An isoleucine sits in a loop between two strands of DNA-directed RNA polymerase subunit Rpo5, a hydrophobic side chain with an arginine right beside it. Rpo5 is our target, and the binder is a nanobody (VHH).

Target sequence: MKVIASIDILRHELVPRFRILTEEEKKQVLERFNTTEKKLPRILADDPAVKVLKAKHGDLLEINRNSRIAGESVYYRIVV

Starting nanobody: QVQLQESGGGLVQAGGSLRLSCAASGRTSGLEQMGWFRQAPGKEREFVTAIDVNVGNTNYADSVKGRFTISRDNAKNTAYLQMNSLKPEDTAVYYCAGEADYSGSGLDSEIYWGQGTQVTVSS

This is the structural model for those sequences.
């Protein structure tokens, strides 16, 4: 995507909201969806969002964003 | 870099059922959502349903709730749309959609579309 200047306003409205899950919440997410950390998509520890959140390796991030196909959606990323 | 191929469309009587398939190929490791949109002649493409590739959460347009069910076979990278109790107003070209995020940031995603499959519901 090449239109960063015109997208800044739209990105403000579409900027994902990141949250670091507690260990209890992480366990609940993995159990609820019958999945494991290894099966979840990853995000690198040096990613700007991870740095701003001060998230650490092994943290599970909950990402709330407006998916362009599904609308309001929740995504999960494991910090590596 | 993701290719989506729909199948299963056709002509069906009102009240009938059809099952659509959407097979994903290519760089599917980045896929986060798969779903279906539809477009009737002279109308804008509208959302029908989507499923989260990783955790399986589903979402439906109000007009199809209770009649349509989306599911997914992870091993085949294939999404299915079971359409029951079809009505003439469901007549449209149905497009499979995929949303992929290869950056890992969650800020940039790419949308991929299939070529579409015609569903015609006669009264």
């Amino acid at each position: 995507m090449k239109v960063i200047a015109s997208i800044d306003i739209l990105r403000h409205e579409l900027v994902p909201r990141f949250r670091i899950l507690t260990e209890e919440e992480k366990k609940q997410v993995l159990e609820r969806f019958n999945t494991t950390e290894k099966k979840l998509p990853r995000i690198l520890a040096d990613d700007p969002a991870v740095k701003v959140l001060k998230a650490k390796h092994g943290d599970l991030l909950e990402i709330n964003r407006n998916s362009r196909i599904a609308g309001e959606s929740v995504y999960y990323r494991i910090v590596v | 870099q993701v290719q989506l191929q729909e199948s299963g469309g056709g002509l069906v009587q009102a009240g009938g059922s059809l099952r659509l398939s959407c097979a994903a190929s290519g760089r599917t490791s980045g896929l986060e959502q798969m779903g279906w949109f539809r477009q009737a002649p002279g109308k804008e493409r509208e959302f029908v349903t989507a499923i989260d590739v990783n955790v399986g959460n589903t979402n439906y347009a109000d007009s199809v709730k209770g009649r349509f069910t989306i599911s997914r076979d992870n091993a085949k990278n294939t999404a299915y749309l079971q359409m029951n109790s079809l009505k003439p107003e469901d007549t449209a070209v149905y497009y499979c959609a995929g949303e992929a995020d290869y950056s890992g940031s969650g800020l940039d995603s790419e949308i991929y579309w299939g070529q579409g499959t015609q569903v015609t519901v006669s009264s």

All structures and changes in binding here are computed, and none is measured. Numbering runs sequentially along each chain and follows no antibody scheme.

## Variant 1: V55L

V55L, in CDR2, is predicted to improve binding greatly. The starting nanobody cannot be placed reliably on the target, whereas L55 now rests against target F33 and Y76. Leucine's extra reach probably suits these two aromatic rings. This variant becomes the current lead.

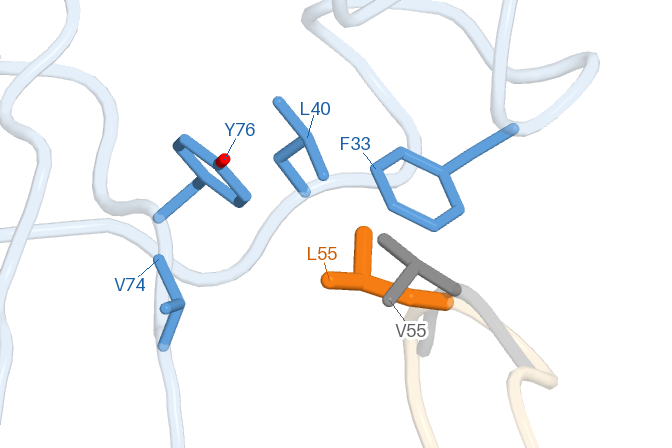
V55L near target F33 and Y76, with the old side chain gray, the new one orange and target residues blue. Each close-up shows one of several predicted models, with close polar atoms joined by dashes; the discussion ignores those that don't recur across predictions.

## Variant 2: E99H and G104D

Together, the CDR3 substitutions E99H and G104D are computed to be highly unfavorable. In the current lead, E99 hydrogen-bonds to target S67 and the backbone of R68, while the binder's G104 backbone bonds to target R77. The variant has no dependable binding mode. Losing an acid near arginines and losing a flexible glycine are both plausible causes.

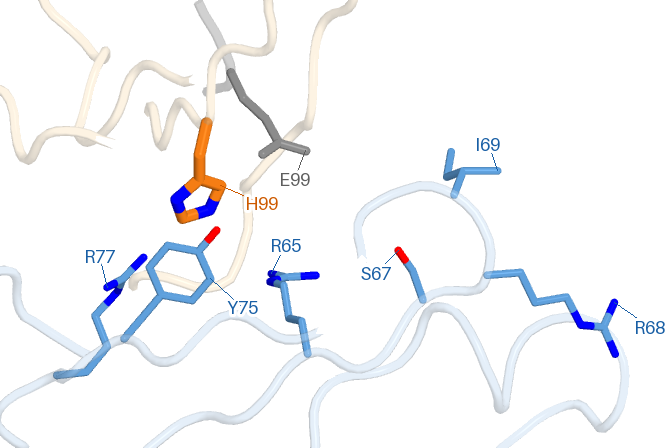
E99H beside target S67, R68 and I69.

## Variant 3: L55I

L55I is predicted to weaken binding. Isoleucine still meets target F33 and Y76, though binder I111 loses contact with target I69. Branching nearer the backbone may fit the rings less well.

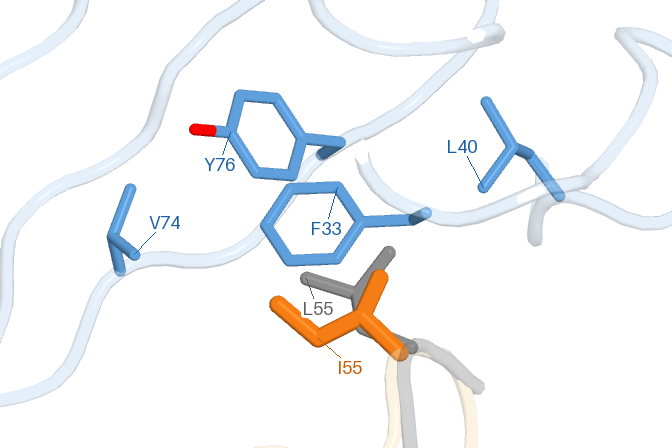
L55I with target F33 and Y76.

## Variant 4: E32S

With E32S in CDR1, the nanobody is much less likely to bind, by the model. E32 forms salt bridges with target R65 and R77 and lies against Y75. Short, neutral serine cannot replace that charge pairing, which likely explains why no convincing complex emerges.

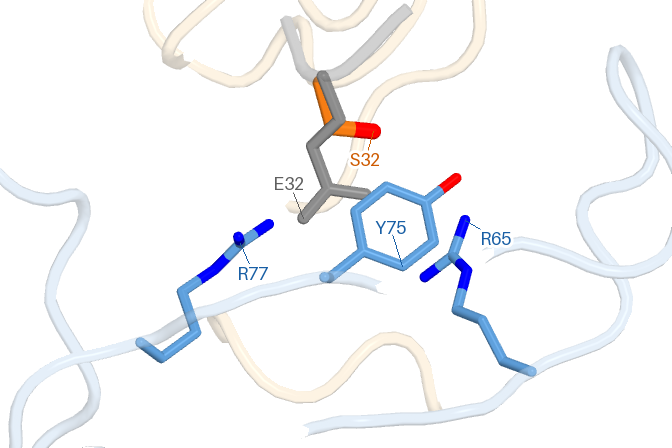
E32S among target R65, Y75 and R77.

## Variant 5: L107Y

L107Y, in CDR3, is predicted to be tolerated, with essentially no change. Leucine contacts target P16, while tyrosine instead meets target F18 and A49 and hydrogen-bonds to the A49 backbone. Binder G106 also gains a backbone bond to target R65. These new contacts bring no evident advantage, and the current lead keeps leucine.

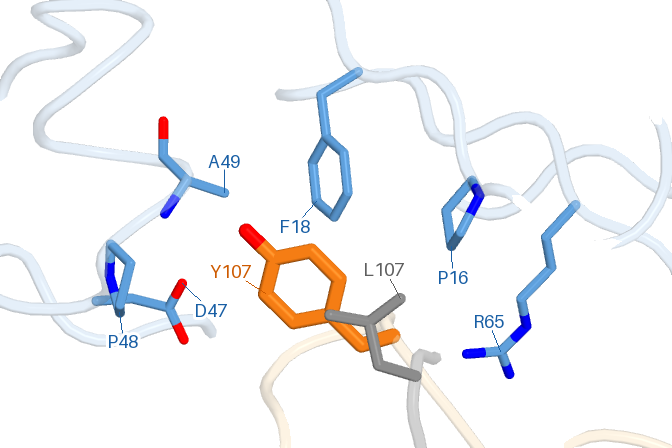
L107Y near target P16, F18 and A49.

## Variant 6: Q33N

The CDR1 substitution Q33N is predicted to be severely damaging. Binder Q33 lies against target I69 and Y75 and hydrogen-bonds to the latter. Asparagine carries the same amide on a shorter arm, perhaps too short to reach, and the binder's placement becomes uncertain.

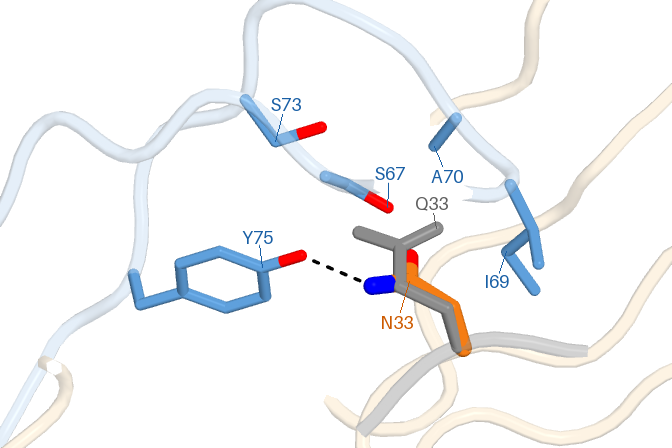
Q33N beside target I69 and Y75.

## Variant 7: L55K and G98S

Combining L55K with G98S in CDR3 is predicted to impair binding sharply, and no reliable complex remains. Lysine would put a charge where leucine meets target F33 and Y76, and serine adds bulk where glycine only grazes target I69. Either could be responsible.

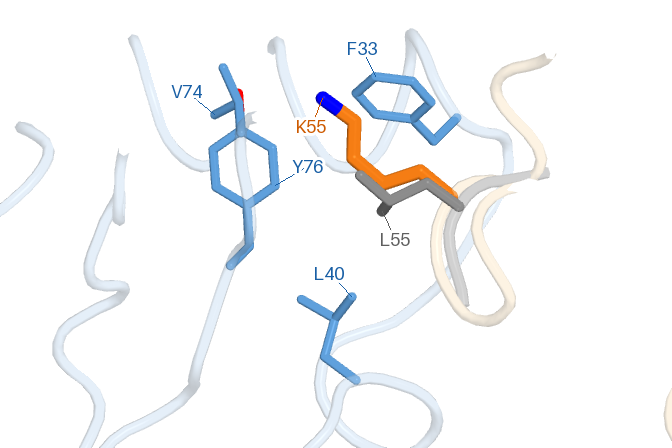
L55K near target F33 and Y76, with the variant laid onto the earlier design's pose.

## Variant 8: Q33V

Q33V is computed to be strongly unfavorable. Valine cannot make glutamine's hydrogen bond to target Y75, and the model settles on no clear arrangement. Taken with Q33N, this suggests that the position needs a polar group at the right distance.

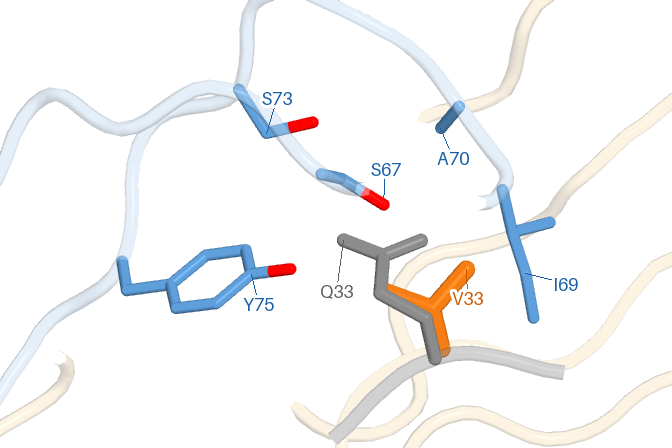
Q33V with target I69 and Y75.

## Variant 9: L55Y

L55Y makes the nanobody far less likely to bind, by the model. Leucine's fit against target F33 and Y76 gives way to an ill-defined complex. Tyrosine may be too large and rigid for this spot, despite its aromatic neighbors.

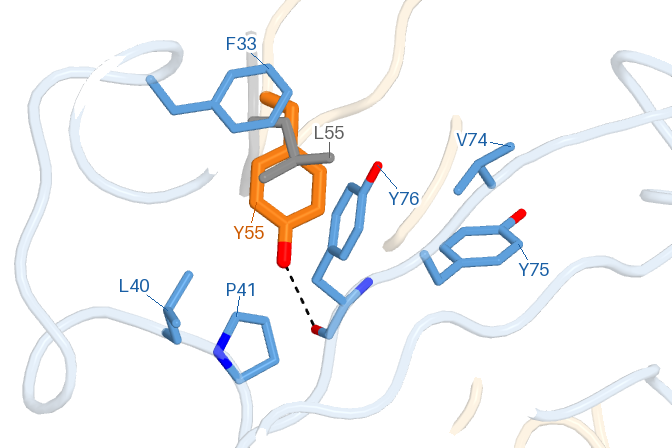
L55Y near target F33, L40 and Y76.

## Variant 10: I111L

I111L, in CDR3, is predicted to strengthen binding. Both isomers lie against target R68 and I69, but binder E99 now gains a salt bridge to target R68. Meanwhile binder N57 loosens from target F33, and binder N59 loses its hydrogen bond to the target A70 backbone. Leucine's shape may help the arginine approach the glutamate, outweighing those losses. The current lead now carries V55L and I111L.

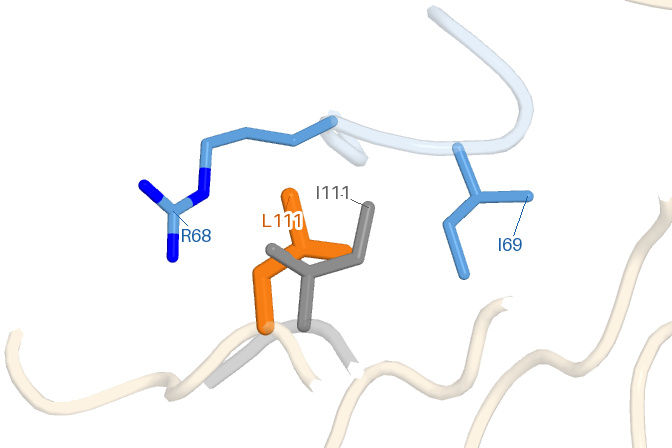
I111L beside target R68 and I69.

## Variant 11: N54I and S103N

N54I in CDR2, paired with S103N in CDR3, is computed to be unfavorable. Position 54 still contacts target P41, and position 103 still only brushes target D47. Binder E99 loses its salt bridge to target R68, but the local contacts do not explain why.

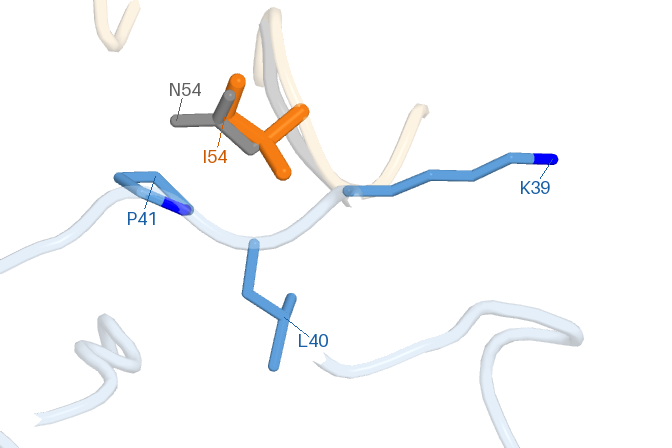
N54I near target K39, L40 and P41.

## Variant 12: N59F

The CDR2 substitution N59F is predicted to weaken binding greatly. Phenylalanine presses on target A70, which asparagine hardly reaches, and binder F47 gains contact with target I69. However, binder Q33 leaves target Y75 to bond with S67 and the A70 backbone, and binder A50 loses target A70. The ring seems to gain its contact by disturbing a better arrangement.

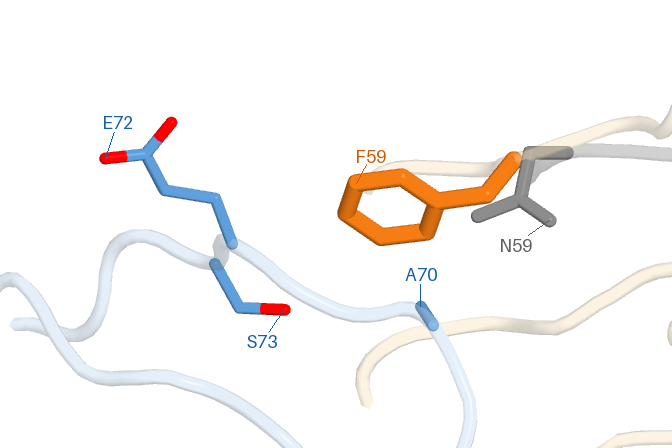
N59F with target A70, E72 and S73.

## Variant 13: L55I and S105T

L55I together with S105T in CDR3 is predicted to impair binding. I55 retains target F33 and Y76, while T105 skims target P16 and R65 but loses serine's faint contact with F18. Binder N59 regains its bond to the target A70 backbone, and binder E99 loses its salt bridge to target R68. Since L55I alone is computed to be unfavorable in variant 3, threonine need not be at fault.

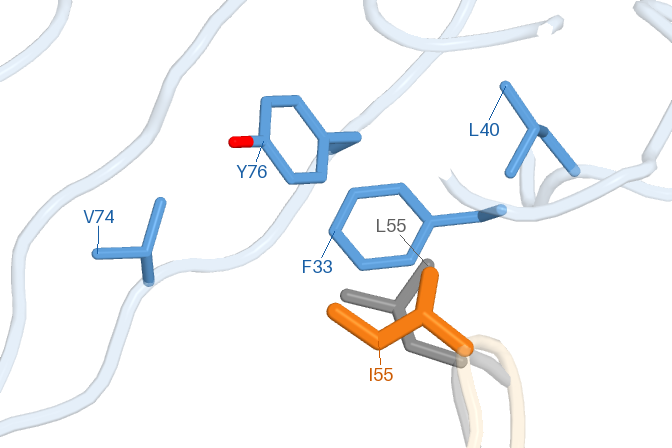
L55I among target F33, L40, V74 and Y76.

## Variant 14: L55V

Restoring the starting residue with L55V is predicted to be very damaging. Valine reaches target F33 but not Y76. Binder N57 closes on target F33, yet the salt bridge from binder E99 to target R68 disappears. This supports the idea that position 55 should span both rings.

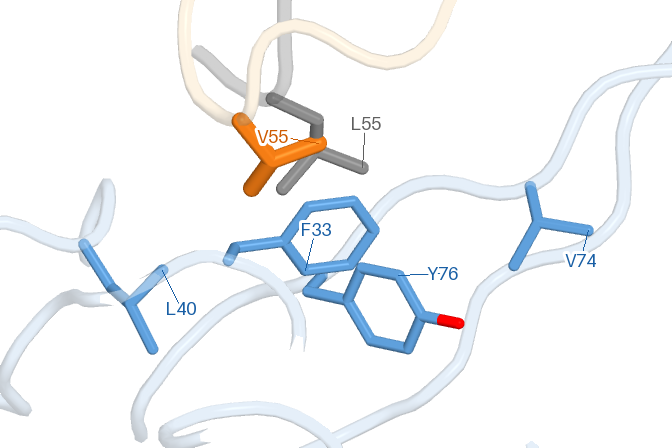
L55V beside target F33 and Y76.

## Variant 15: G104N and G106K

With G104N and G106K in CDR3, the variant is less likely to bind, by the model. G104 lightly contacts target F18, I43, I63 and R77, whereas asparagine grazes I43 and D47. G106 brushes target R65, but lysine finds no steady partner. Binder E99 and D101 lose their salt bridges to target R68 and R77, respectively. One or both glycines may allow a loop shape that larger residues disturb.

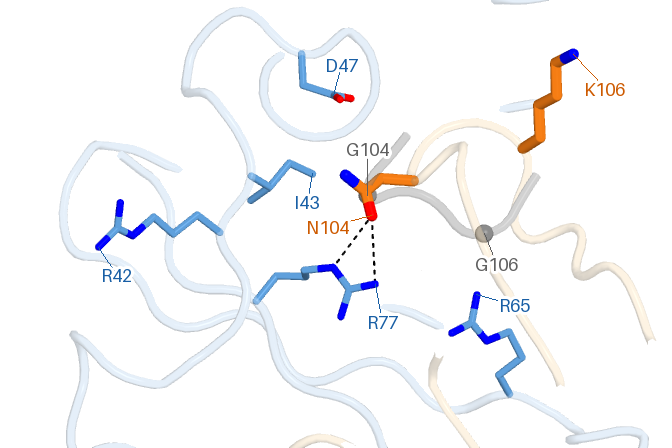
G104N and G106K near target I43, D47, R65 and R77.

## Variant 16: N57L and L107R

N57L in CDR2 and L107R in CDR3 are together predicted to be highly advantageous. L57 settles against target F33, which asparagine only skims, and R107 trades leucine's contact with target P16 for a salt bridge to D47. Binder S105 also gains a hydrogen bond to that aspartate. On the other side, binder Q33 loses its packing against target Y75, and binder D101 its salt bridge to target R77. Both substitutions match their partners chemically, so neither can take sole credit, and both are kept.

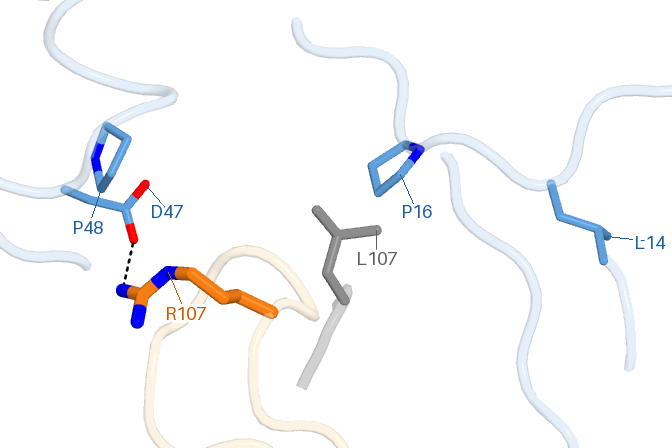
L107R near target P16 and D47.

## The resulting design

Variant 16 is the best overall. It carries V55L, N57L, L107R and I111L, has a confidently modelled interface, and is predicted to bind far better than the starting nanobody.

Final sequence: QVQLQESGGGLVQAGGSLRLSCAASGRTSGLEQMGWFRQAPGKEREFVTAIDVNLGLTNYADSVKGRFTISRDNAKNTAYLQMNSLKPEDTAVYYCAGEADYSGSGRDSELYWGQGTQVTVSS

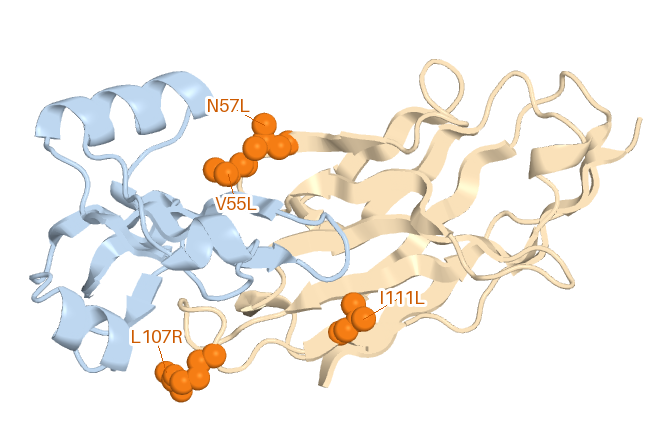
The final complex, with the target pale blue, the binder pale orange and side chains that differ from the start as orange spheres.

## What Rpo5 wants from a binder

The predictions favor aliphatic side chains of a particular shape on the target's hydrophobic patches. Binder L55 spans target F33 and Y76, with binder L57 alongside. Target I69, the loop isoleucine, is surrounded by binder Q33, A97, E99, L111 and framework F37, and leucine is preferred to isoleucine at 111.

They also favor complementary charges and polar groups with enough reach. Binder E32 pairs with target R65 and R77, binder E99 with target R68, and binder D101 with target R65. Binder Q33 hydrogen-bonds to target Y75. Binder R107 and S105 engage target D47, although position 107 also tolerates leucine or tyrosine.

By the model, a designer should avoid β-branched residues or tyrosine at binder position 55, shorter side chains at 32 and 33, and phenylalanine at 59. Replacing E99 or the CDR3 glycines also looks risky, though that evidence comes only from paired substitutions. Above all, an added contact should be weighed against those it displaces.